# Side-chain replacements in a nanobody against a CarD-like protein

An arginine projecting from a target helix meets both CDR1 and CDR2 of the starting nanobody, near a hydrophobic patch and a stretch of acidic residues. The target is a CarD-like/TRCF RNAP-interacting domain-containing protein from an Anaerolineales bacterium.

Target sequence: MIVNYSQGDWIVHAEYGLGQIKKVVEKEISGEAKRYFRIAAANSTFWVPVEQMDGELIRPLSTEDEMADALALFDKSAKEMSTNYKVRQKRIREARRRNTPRAIARLLRDLRAHWRNKRATNVSERRVYQTLKERLAREWAIVAGGRAEAMEARIDRMLNPLMATSGASALDVPVPQPEPHTTGGSRWRVWRGGQTLNR

Starting nanobody: EVQLVESGGGLVQPGGSLRLSCAASGFNFNFYSMSWVRQAPGKGLEWVATINTDGDYIDYVDSVKGRFTISRDNAKKSLYLQMNSLRAEDTAVYYCAKGASRRRRGDYRGQGTLVTVSS

A model of the two together, with the target as the first chain:
């Protein structure tokens, strides 16, 4: 029902994506002391009042079981997406607001299938697809251990099995290249889950 | 239903080697990190090693680093632990665990396999 969060916990924000609680601070606003979580996301830091952490826009990091159930949807037949742009946009918005691995995986599967029968694809929808795929991959990497880039490549292979056999990408996904050392690296090299196997 | 079946344990002299295997079924093996954990006689459960879904991130408890090698074969849905340079303190029942890590208890359900290191 209600999830209690603490420093070090991972969360997923519907707009900002994966974030980690760095600190609990107390701020006095209009004479009232209130507690906030300071949350570090990939490109931003934001604050959420503690009592708002159970809102519709935030969820805890998924379990490995929840992630595996979501990924299993990639083996299931895709549902047809509407040819009407406004209907597709509504569906995309609803999946983003639901913000679960299952909802996102379903959308990715159905969007990818929608494009297989099209000569041209919507640029905005491709950008949303890429963003959500990267977010799912990053979450999977934290949940199961590993590199986000490797998880993204696996998702690509699951969504387009012809890439593995042809060597060419239907979405111009390059052949995977190891480029792990060029920038602020994989955040996943050090898994720090809150529990260890204790004696 | 999830099944984890460990094998390969036995009696071995100090300095010897054993290779443990774990056959997994009833779940999408390729989607989970996997671990070995052990329980020495009269002691609690100790995490030994974890391997991620693709095998490219591996972690060991310090006491086995350099002596043990965890590996997996996703096509065969199998997890392995090659144990070299065995010591008496490695004596334990070894369990294969779904989703465990240094910091998180995973799901272990097998009978385990007994490793005894004794002169």
């Amino acid at each position: 029902m209600i999830v209690n969060y603490s420093q070090g916990d991972w969360i997923v924000h519907a707009e900002y994506g994966l974030g980690q609680i760095k600190k609990v601070v107390e701020k006095e606003i209009s004479g009232e002391a209130k507690r906030y979580f300071r949350i570090a996301a990939a490109n931003s830091t934001f604050w959420v009042p503690v009592e708002q952490m159970d809102g519709e826009l935030i969820r805890p990091l998924s379990t490995e079981d929840e992630m595996a159930d979501a990924l299993a949807l990639f083996d299931k037949s895709a549902k047809e997406m509407s040819t009407n742009y406004k209907v597709r946009q509504k569906r995309i918005r609803e999946a983003r607001r639901r913000n679960t691995p299952r909802a996102i995986a379903r959308l990715l599967r159905d969007l990818r299938a929608h494009w297989r029968n099209k000569r041209a694809t919507n640029v905005s929808e491709r950008r949303v697809y890429q963003t959500l795929k990267e977010r799912l991959a990053r979450e999977w990497a934290i949940v199961a251990g590993g590199r986000a880039e490797a998880m993204e490549a696996r998702i690509d292979r699951m969504l387009n099995p012809l890439m593995a056999t042809s060597g060419a990408s239907a979405l111009d996904v390059p052949v995977p290249q190891p480029e792990p050392h060029t920038t602020g690296g994989s955040r996943w090299r050090v898994w720090r889950g809150g529990q260890t196997l204790n004696r | 239903e999830v099944q984890l079946v460990e094998s390969g344990g036995g009696l071995v002299q100090p300095g010897g080697s054993l290779r443990l295997s774990c056959a997994a079924s009833g779940f999408n093996f390729n989607f989970y990190s996997m671990s070995w954990v052990r329980q020495a006689p009269g002691k609690g459960l100790e995490w030994v090693a974890t391997i991620n879904t693709d095998g490219d991130y591996i972690d060991y408890v310090d006491s086995v680093k350099g002596r043990f090698t965890i590996s997996r074969d996703n096509a065969k849905k199998s997890l392995y632990l090659q144990m070299n340079s065995l010591r008496a303190e490695d004596t334990a029942v070894y369990y294969c665990a779904k989703g465990a890590s240094r910091r998180r208890r995973g799901d272990y359900r097998g009978q385990g396999t007994l490793v005894t290191v004794s002169s």

All structures and outcomes are computed, and none has been checked by experiment. Numbering runs sequentially along each chain rather than by an antibody scheme. Each step modifies the working design, the best one so far.

## Step 1: T53P

Proline replaces binder T53, a CDR2 residue hydrogen-bonded to target R154. Predicted affinity decreases sharply, and the starting design stays. No reliable complex emerges. Proline lacks the threonine hydroxyl and restricts the backbone, either of which may matter in this setting.

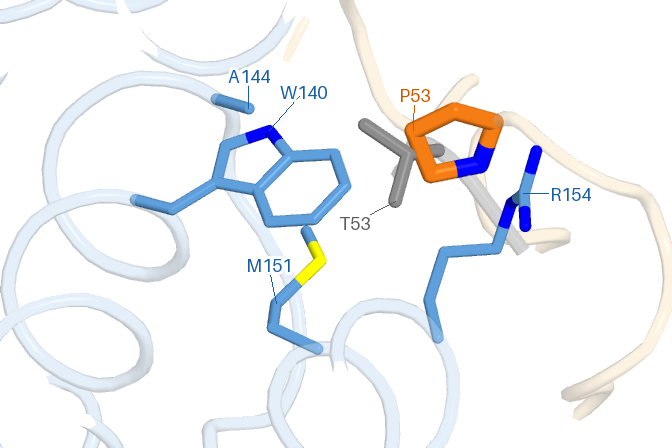
T53P near target W140 and R154, with the old side chain gray, the new one orange and target residues blue. Only one of the repeated predictions is pictured each time, with dashes for its possible hydrogen bonds; only those that persist from model to model count as bonds in the text.

## Step 2: Y32D and D56E

In CDR1, Y32 lies against target E64, D65 and A68 and hydrogen-bonds to D65, while D56 in CDR2 pairs with target R147. Replacing both brings a large decrease in predicted affinity, and neither change is kept. The binding mode becomes uncertain. An aspartate beside acidic residues may be repelled, although its effect is not isolated.

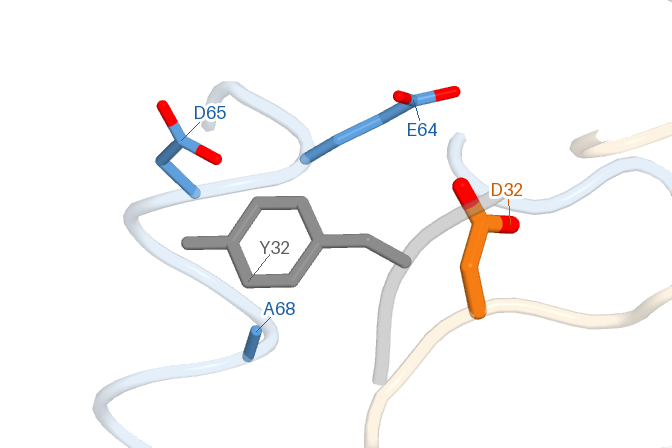
Y32D beside target E64, D65 and A68.

## Step 3: F31L

Leucine replaces F31, the CDR1 residue covering target A68, L71, A72 and M158. Predicted affinity increases, and this becomes the working design. The nanobody adopts a different pose, with L31 against target A68, L71 and A72. A smaller aliphatic group may fit this helical surface more easily than a flat ring.

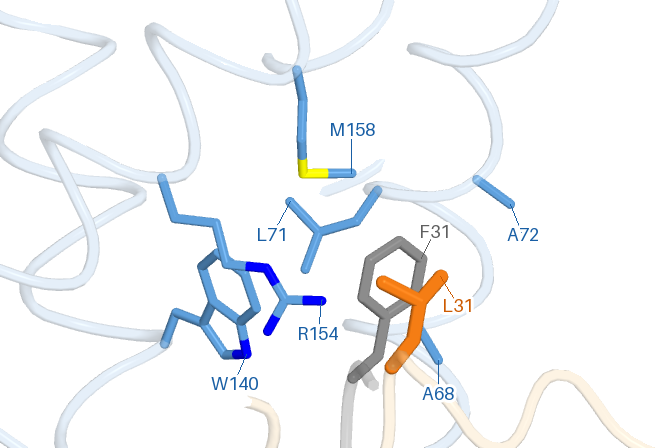
F31L among target A68, L71, A72 and M158.

## Step 4: T53P and G106F

Binder T53 now touches target W140 as well as bonding to R154, whereas G106 in CDR3 has no stable partner. With proline and phenylalanine in their places, predicted affinity decreases, and the pair is dropped.

In the shifted complex, P53 contacts target W140 and A144, binder S33 bonds to the A144 backbone, and F106 remains unengaged. These gains may not repay the lost bond to R154.

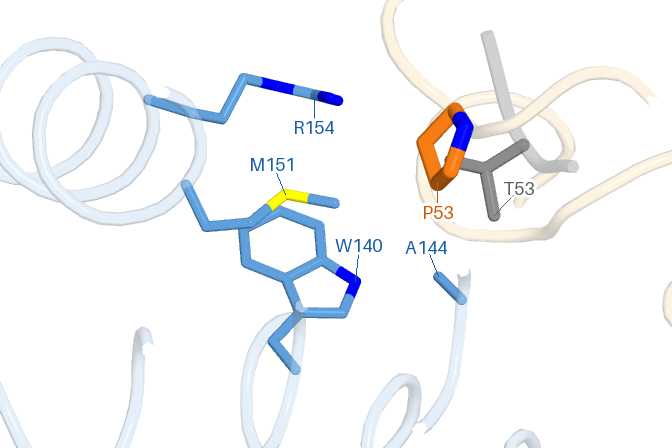
T53P near target W140, A144 and R154.

## Step 5: L31W and D54Y

Aromatic residues replace binder L31, on target A68, L71 and A72, and binder D54, which forms salt bridges from CDR2 to target R154 and R157. Predicted affinity decreases steeply, so the working design stands. The variant cannot be placed with confidence. Tryptophan could crowd the patch, and tyrosine removes a charge suited to the arginines.

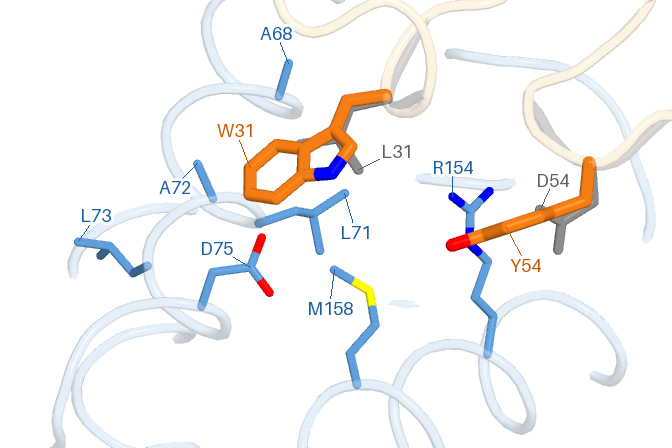
L31W and D54Y laid onto the earlier pose, near target L71, A72 and R154.

## Step 6: T53Y

Tyrosine takes the place of binder T53, which contacts target W140 and R154. A large decrease in predicted affinity rules it out. No dependable pose results, possibly because the ring needs more room than this position offers.

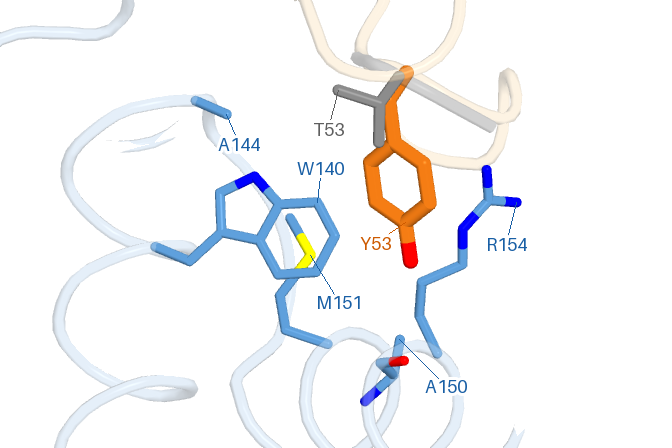
T53Y near target W140, M151 and R154.

## Step 7: Y32L and A100G

Binder Y32 still rests on target E64, D65 and A68 and bonds to D65, while A100 in CDR3 makes no consistent contact. With leucine and glycine here, predicted affinity increases, and both are carried forward.

The pose shifts: L32 contacts target E64 and A68, G100 grazes E64, and binder L31 reaches target M158. Smaller side chains may let the loops settle well enough to offset the lost hydrogen bond, though neither replacement can be credited alone.

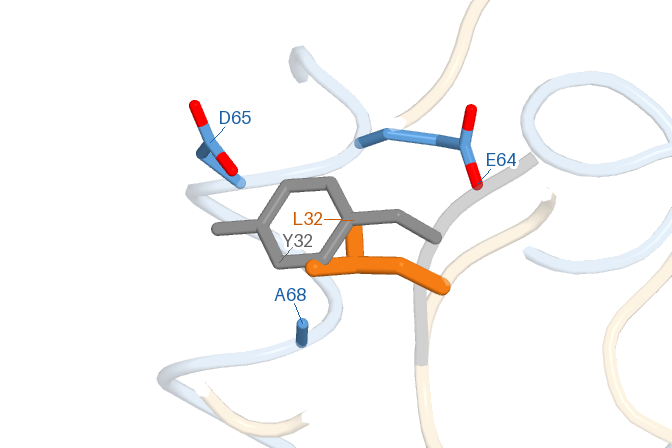
Y32L beside target E64, D65 and A68.

## Step 8: S101G

Glycine replaces S101, a CDR3 residue without a lasting target contact. Predicted affinity is essentially unchanged, and serine stays. The pose shifts, but G101 also finds no partner, which suggests that the side chain matters little in this arrangement.

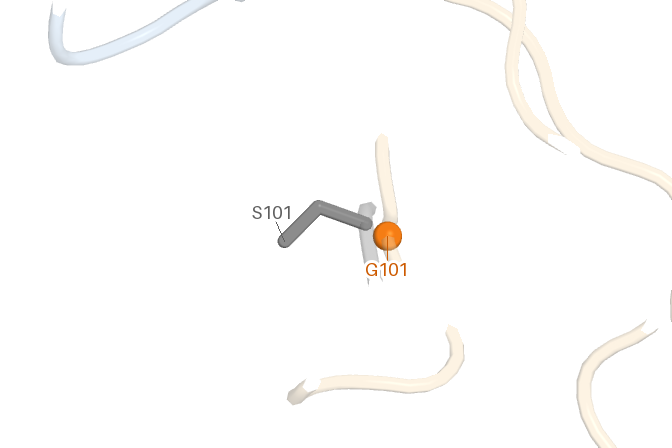
S101G, with no target residue close enough to be drawn.

## Step 9: T53Y

Tyrosine is tried on the updated working design, where binder T53 hydrogen-bonds to target R154. Predicted affinity again decreases sharply, and threonine is retained. The complex is poorly defined, consistent with a persistent limit on bulk here.

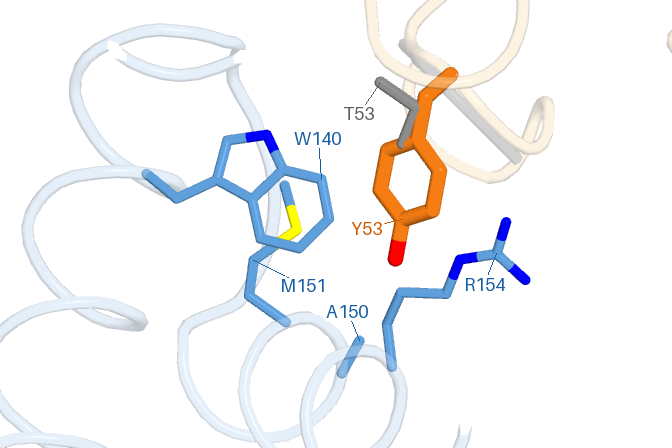
T53Y near target W140, A150, M151 and R154.

## Step 10: R102Y

In CDR3, tyrosine replaces R102, which has no stable contact with the target. An increase in predicted affinity makes this the working design.

Y102 nestles against target W10, L61, I142 and V143. As the pose adjusts, binder N52 contacts target G145, and binder S101 touches target A144 and bonds to its backbone, while binder D54 loses its salt bridge to R157. The likely benefit is that the ring covers a nonpolar surface poorly suited to arginine.

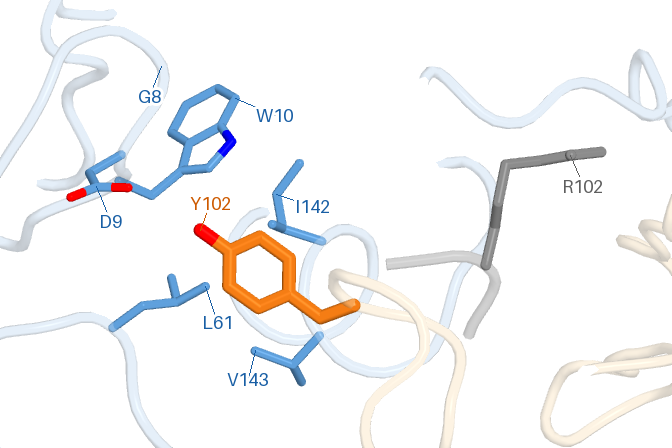
R102Y near target W10, L61, I142 and V143, with the old binder laid onto the new pose.

## Step 11: L32R and S33K

Basic residues replace binder L32, on target E64 and A68, and binder S33, which touches target A144 and bonds to E64 through both backbone and side chain. Predicted affinity decreases greatly, and both are discarded. No convincing pose is found. Despite the nearby negative charge, long side chains may disrupt the close fit around E64.

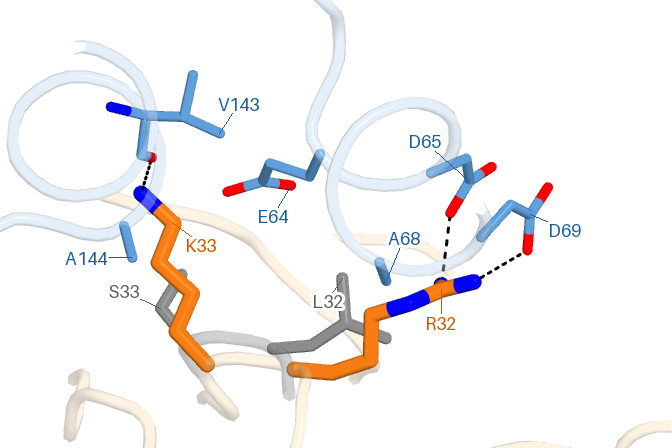
L32R and S33K near target E64, D65, A68 and A144.

## Step 12: N52Y and D59L

Within CDR2, N52 touches target G145 and bonds to its backbone, while D59 only brushes target E179. Tyrosine and leucine at these positions produce a large decrease in predicted affinity and are not kept. The nanobody's placement is uncertain. Losing the compact amide against the target loop is a plausible cause, but D59L may contribute.

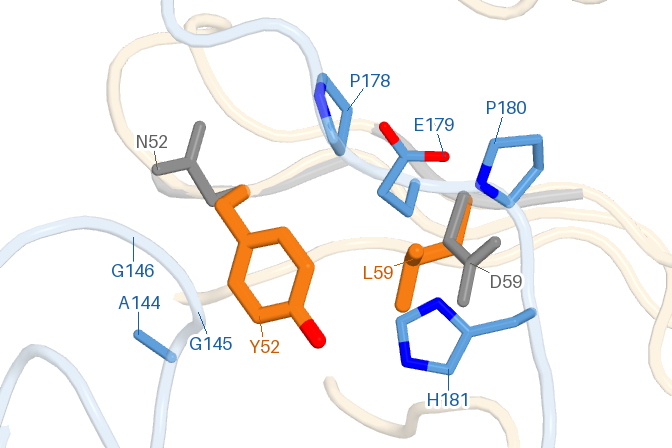
N52Y and D59L laid onto the earlier pose, near target G145 and E179.

## Step 13: D54R

This replacement reverses the charge of binder D54, the salt-bridge partner of target R154. Predicted affinity decreases sharply, so aspartate remains. There is no reliable structure to inspect, but an arginine facing target R154 and R157 probably turns attraction into repulsion.

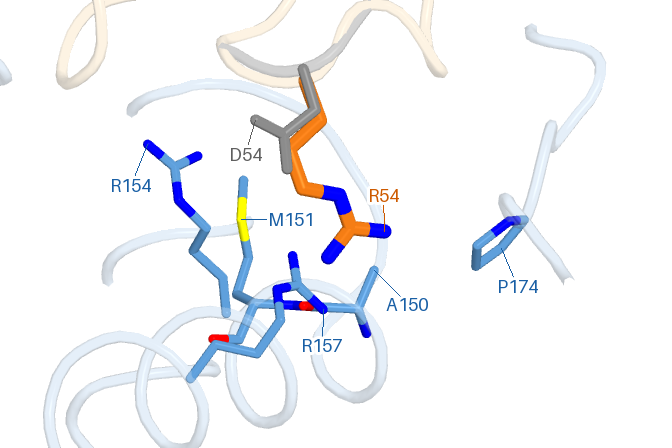
D54R laid onto the earlier pose, near target R154 and R157.

## Step 14: D54W and S101K

Tryptophan replaces binder D54, paired with target R154, and lysine replaces binder S101, bonded to the backbone of target A144. The decrease in predicted affinity is large, and the working design stands. Again the pose is unresolved. Every variant lacking D54 has fared this way, which points to its charge, although lysine may add a penalty.

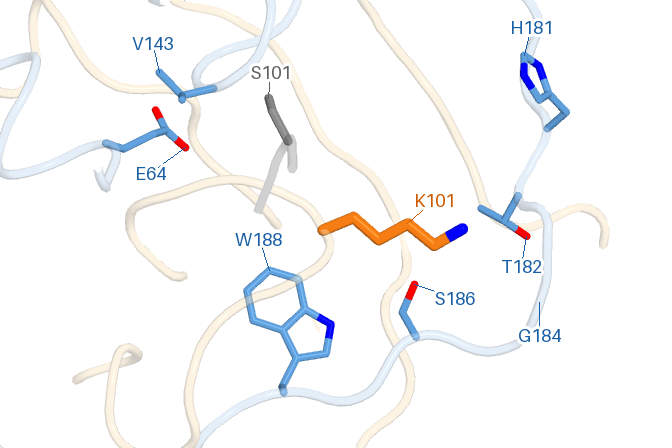
S101K laid onto the earlier pose, near target E64 and V143.

## Step 15: T53P and S101G

Binder T53 now rests on target W140 without its earlier bond to R154, and binder S101 contacts target A144. When proline and glycine replace them together, predicted affinity increases, and both join the working design.

In the shifted pose, P53 touches target W140 and A144, and the G101 backbone bonds to target E64. Binder D54 regains target R157, and binder Y102 forms a backbone-to-backbone hydrogen bond with target V143. Proline may be acceptable now because there is no threonine hydrogen bond to lose, while glycine may help CDR3 adjust. Neither helped earlier, and their contributions here cannot be separated.

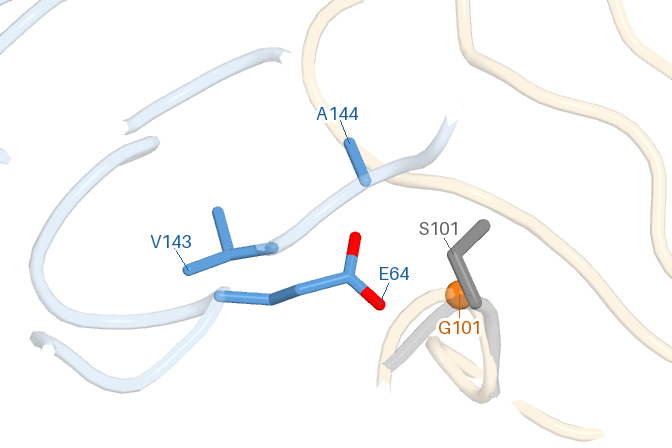
S101G near target E64, V143 and A144, with the old binder laid onto the new pose.

## Step 16: G106F

Phenylalanine replaces binder G106, now in glancing contact with target W191. Predicted affinity holds about level, and glycine stays.

F106 lies against W191, their backbones hydrogen-bond, and binder V2 and L4 reach target W188 as the pose shifts. Binder S33 trades packing on target A144 for a bond to its backbone. However, binder G100 loses a bond to target E64, and binder R103 loses a salt bridge to target D9, so gains and losses may cancel.

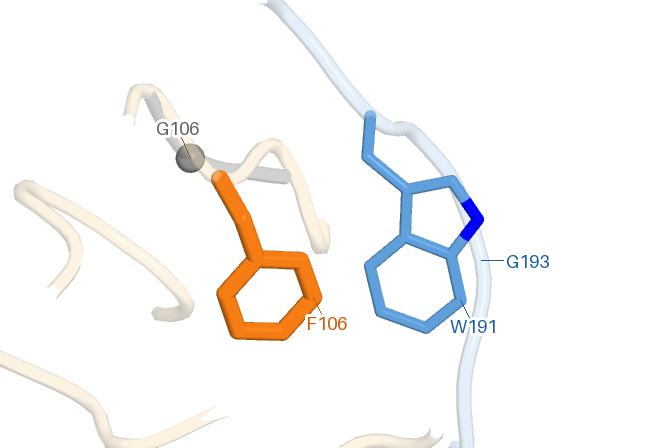
G106F near target W191 and G193, with the old binder laid onto the new pose.

## Step 17: K98G

Glycine replaces K98, which forms a salt bridge from CDR3 to target D65. Predicted affinity decreases steeply, and lysine is retained. The nanobody takes a different pose in which G98 has no stable contact, suggesting that the charge pair helps orient it.

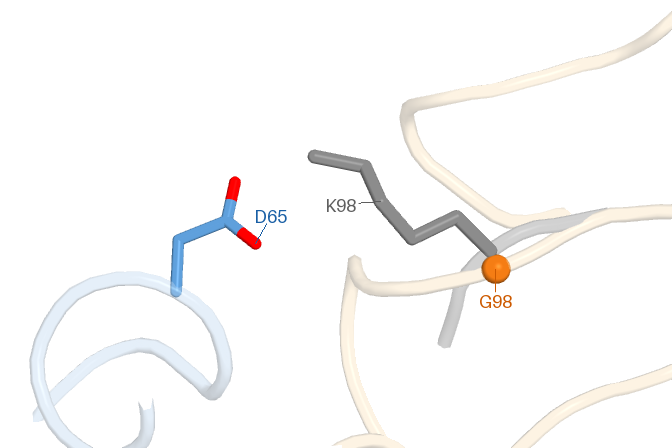
K98G beside target D65.

## Step 18: N30Y and R104L

In CDR1, N30 bonds through its backbone to target R154, while R104 in CDR3 skims target W191. Their replacement by tyrosine and leucine brings a large decrease in predicted affinity, and neither is kept.

Y30 preserves the backbone bond and also bonds to target D75, and L104 rests on W191. The pose shifts, however, and binder S33 exchanges packing on target A144 for a hydrogen bond, while binder R103 loses target D9. Similar losses were tolerated in step 16, so the contacts do not explain this result.

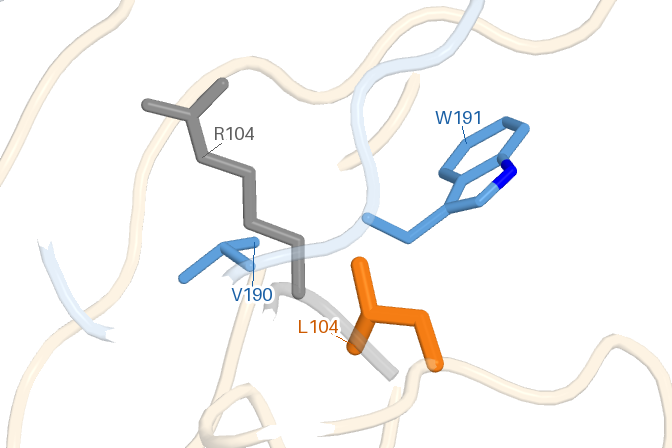
R104L near target V190 and W191, with the old binder laid onto the new pose.

## The combined replacements: F31L, Y32L, T53P, A100G, S101G and R102Y

The design from step 15 is the best overall, with a confidently modelled interface and a large increase in predicted affinity over the start.

Final nanobody: EVQLVESGGGLVQPGGSLRLSCAASGFNFNLLSMSWVRQAPGKGLEWVATINPDGDYIDYVDSVKGRFTISRDNAKKSLYLQMNSLRAEDTAVYYCAKGGGYRRRGDYRGQGTLVTVSS

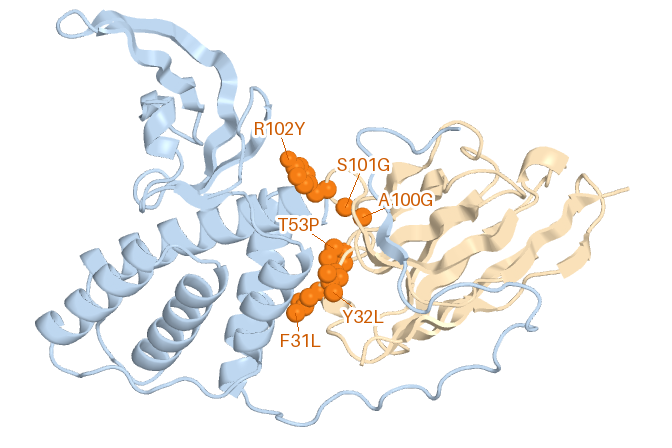
The final complex, with the target pale blue, the binder pale orange and side chains that differ from the start as orange spheres.

The predictions favor moderately sized hydrophobic residues against the target helices: binder L31 on target A68, L71, A72, W140 and M158, and binder L32 on target E64 and A68. They also favor an aromatic ring at binder position 102, covering target W10, L61, I142 and V143.

Around these patches, the preferred design matches charges, with binder D54 facing target R154 and R157 and binder K98 facing target D65. Small residues supply close hydrogen bonds, from binder S33, G100 and G101 to target E64 and from binder N52 to target G145. Binder position 53 suits a compact residue, with proline favored only in the later design alongside G101.

The predictions argue against removing the charges at binder positions 54 and 98 or placing tyrosine at 53. Paired replacements suggest, less firmly, avoiding charge at 32 and bulk at 31, 33 and 52. Added contacts with target W188 and W191 bring no predicted gain in the variants tried.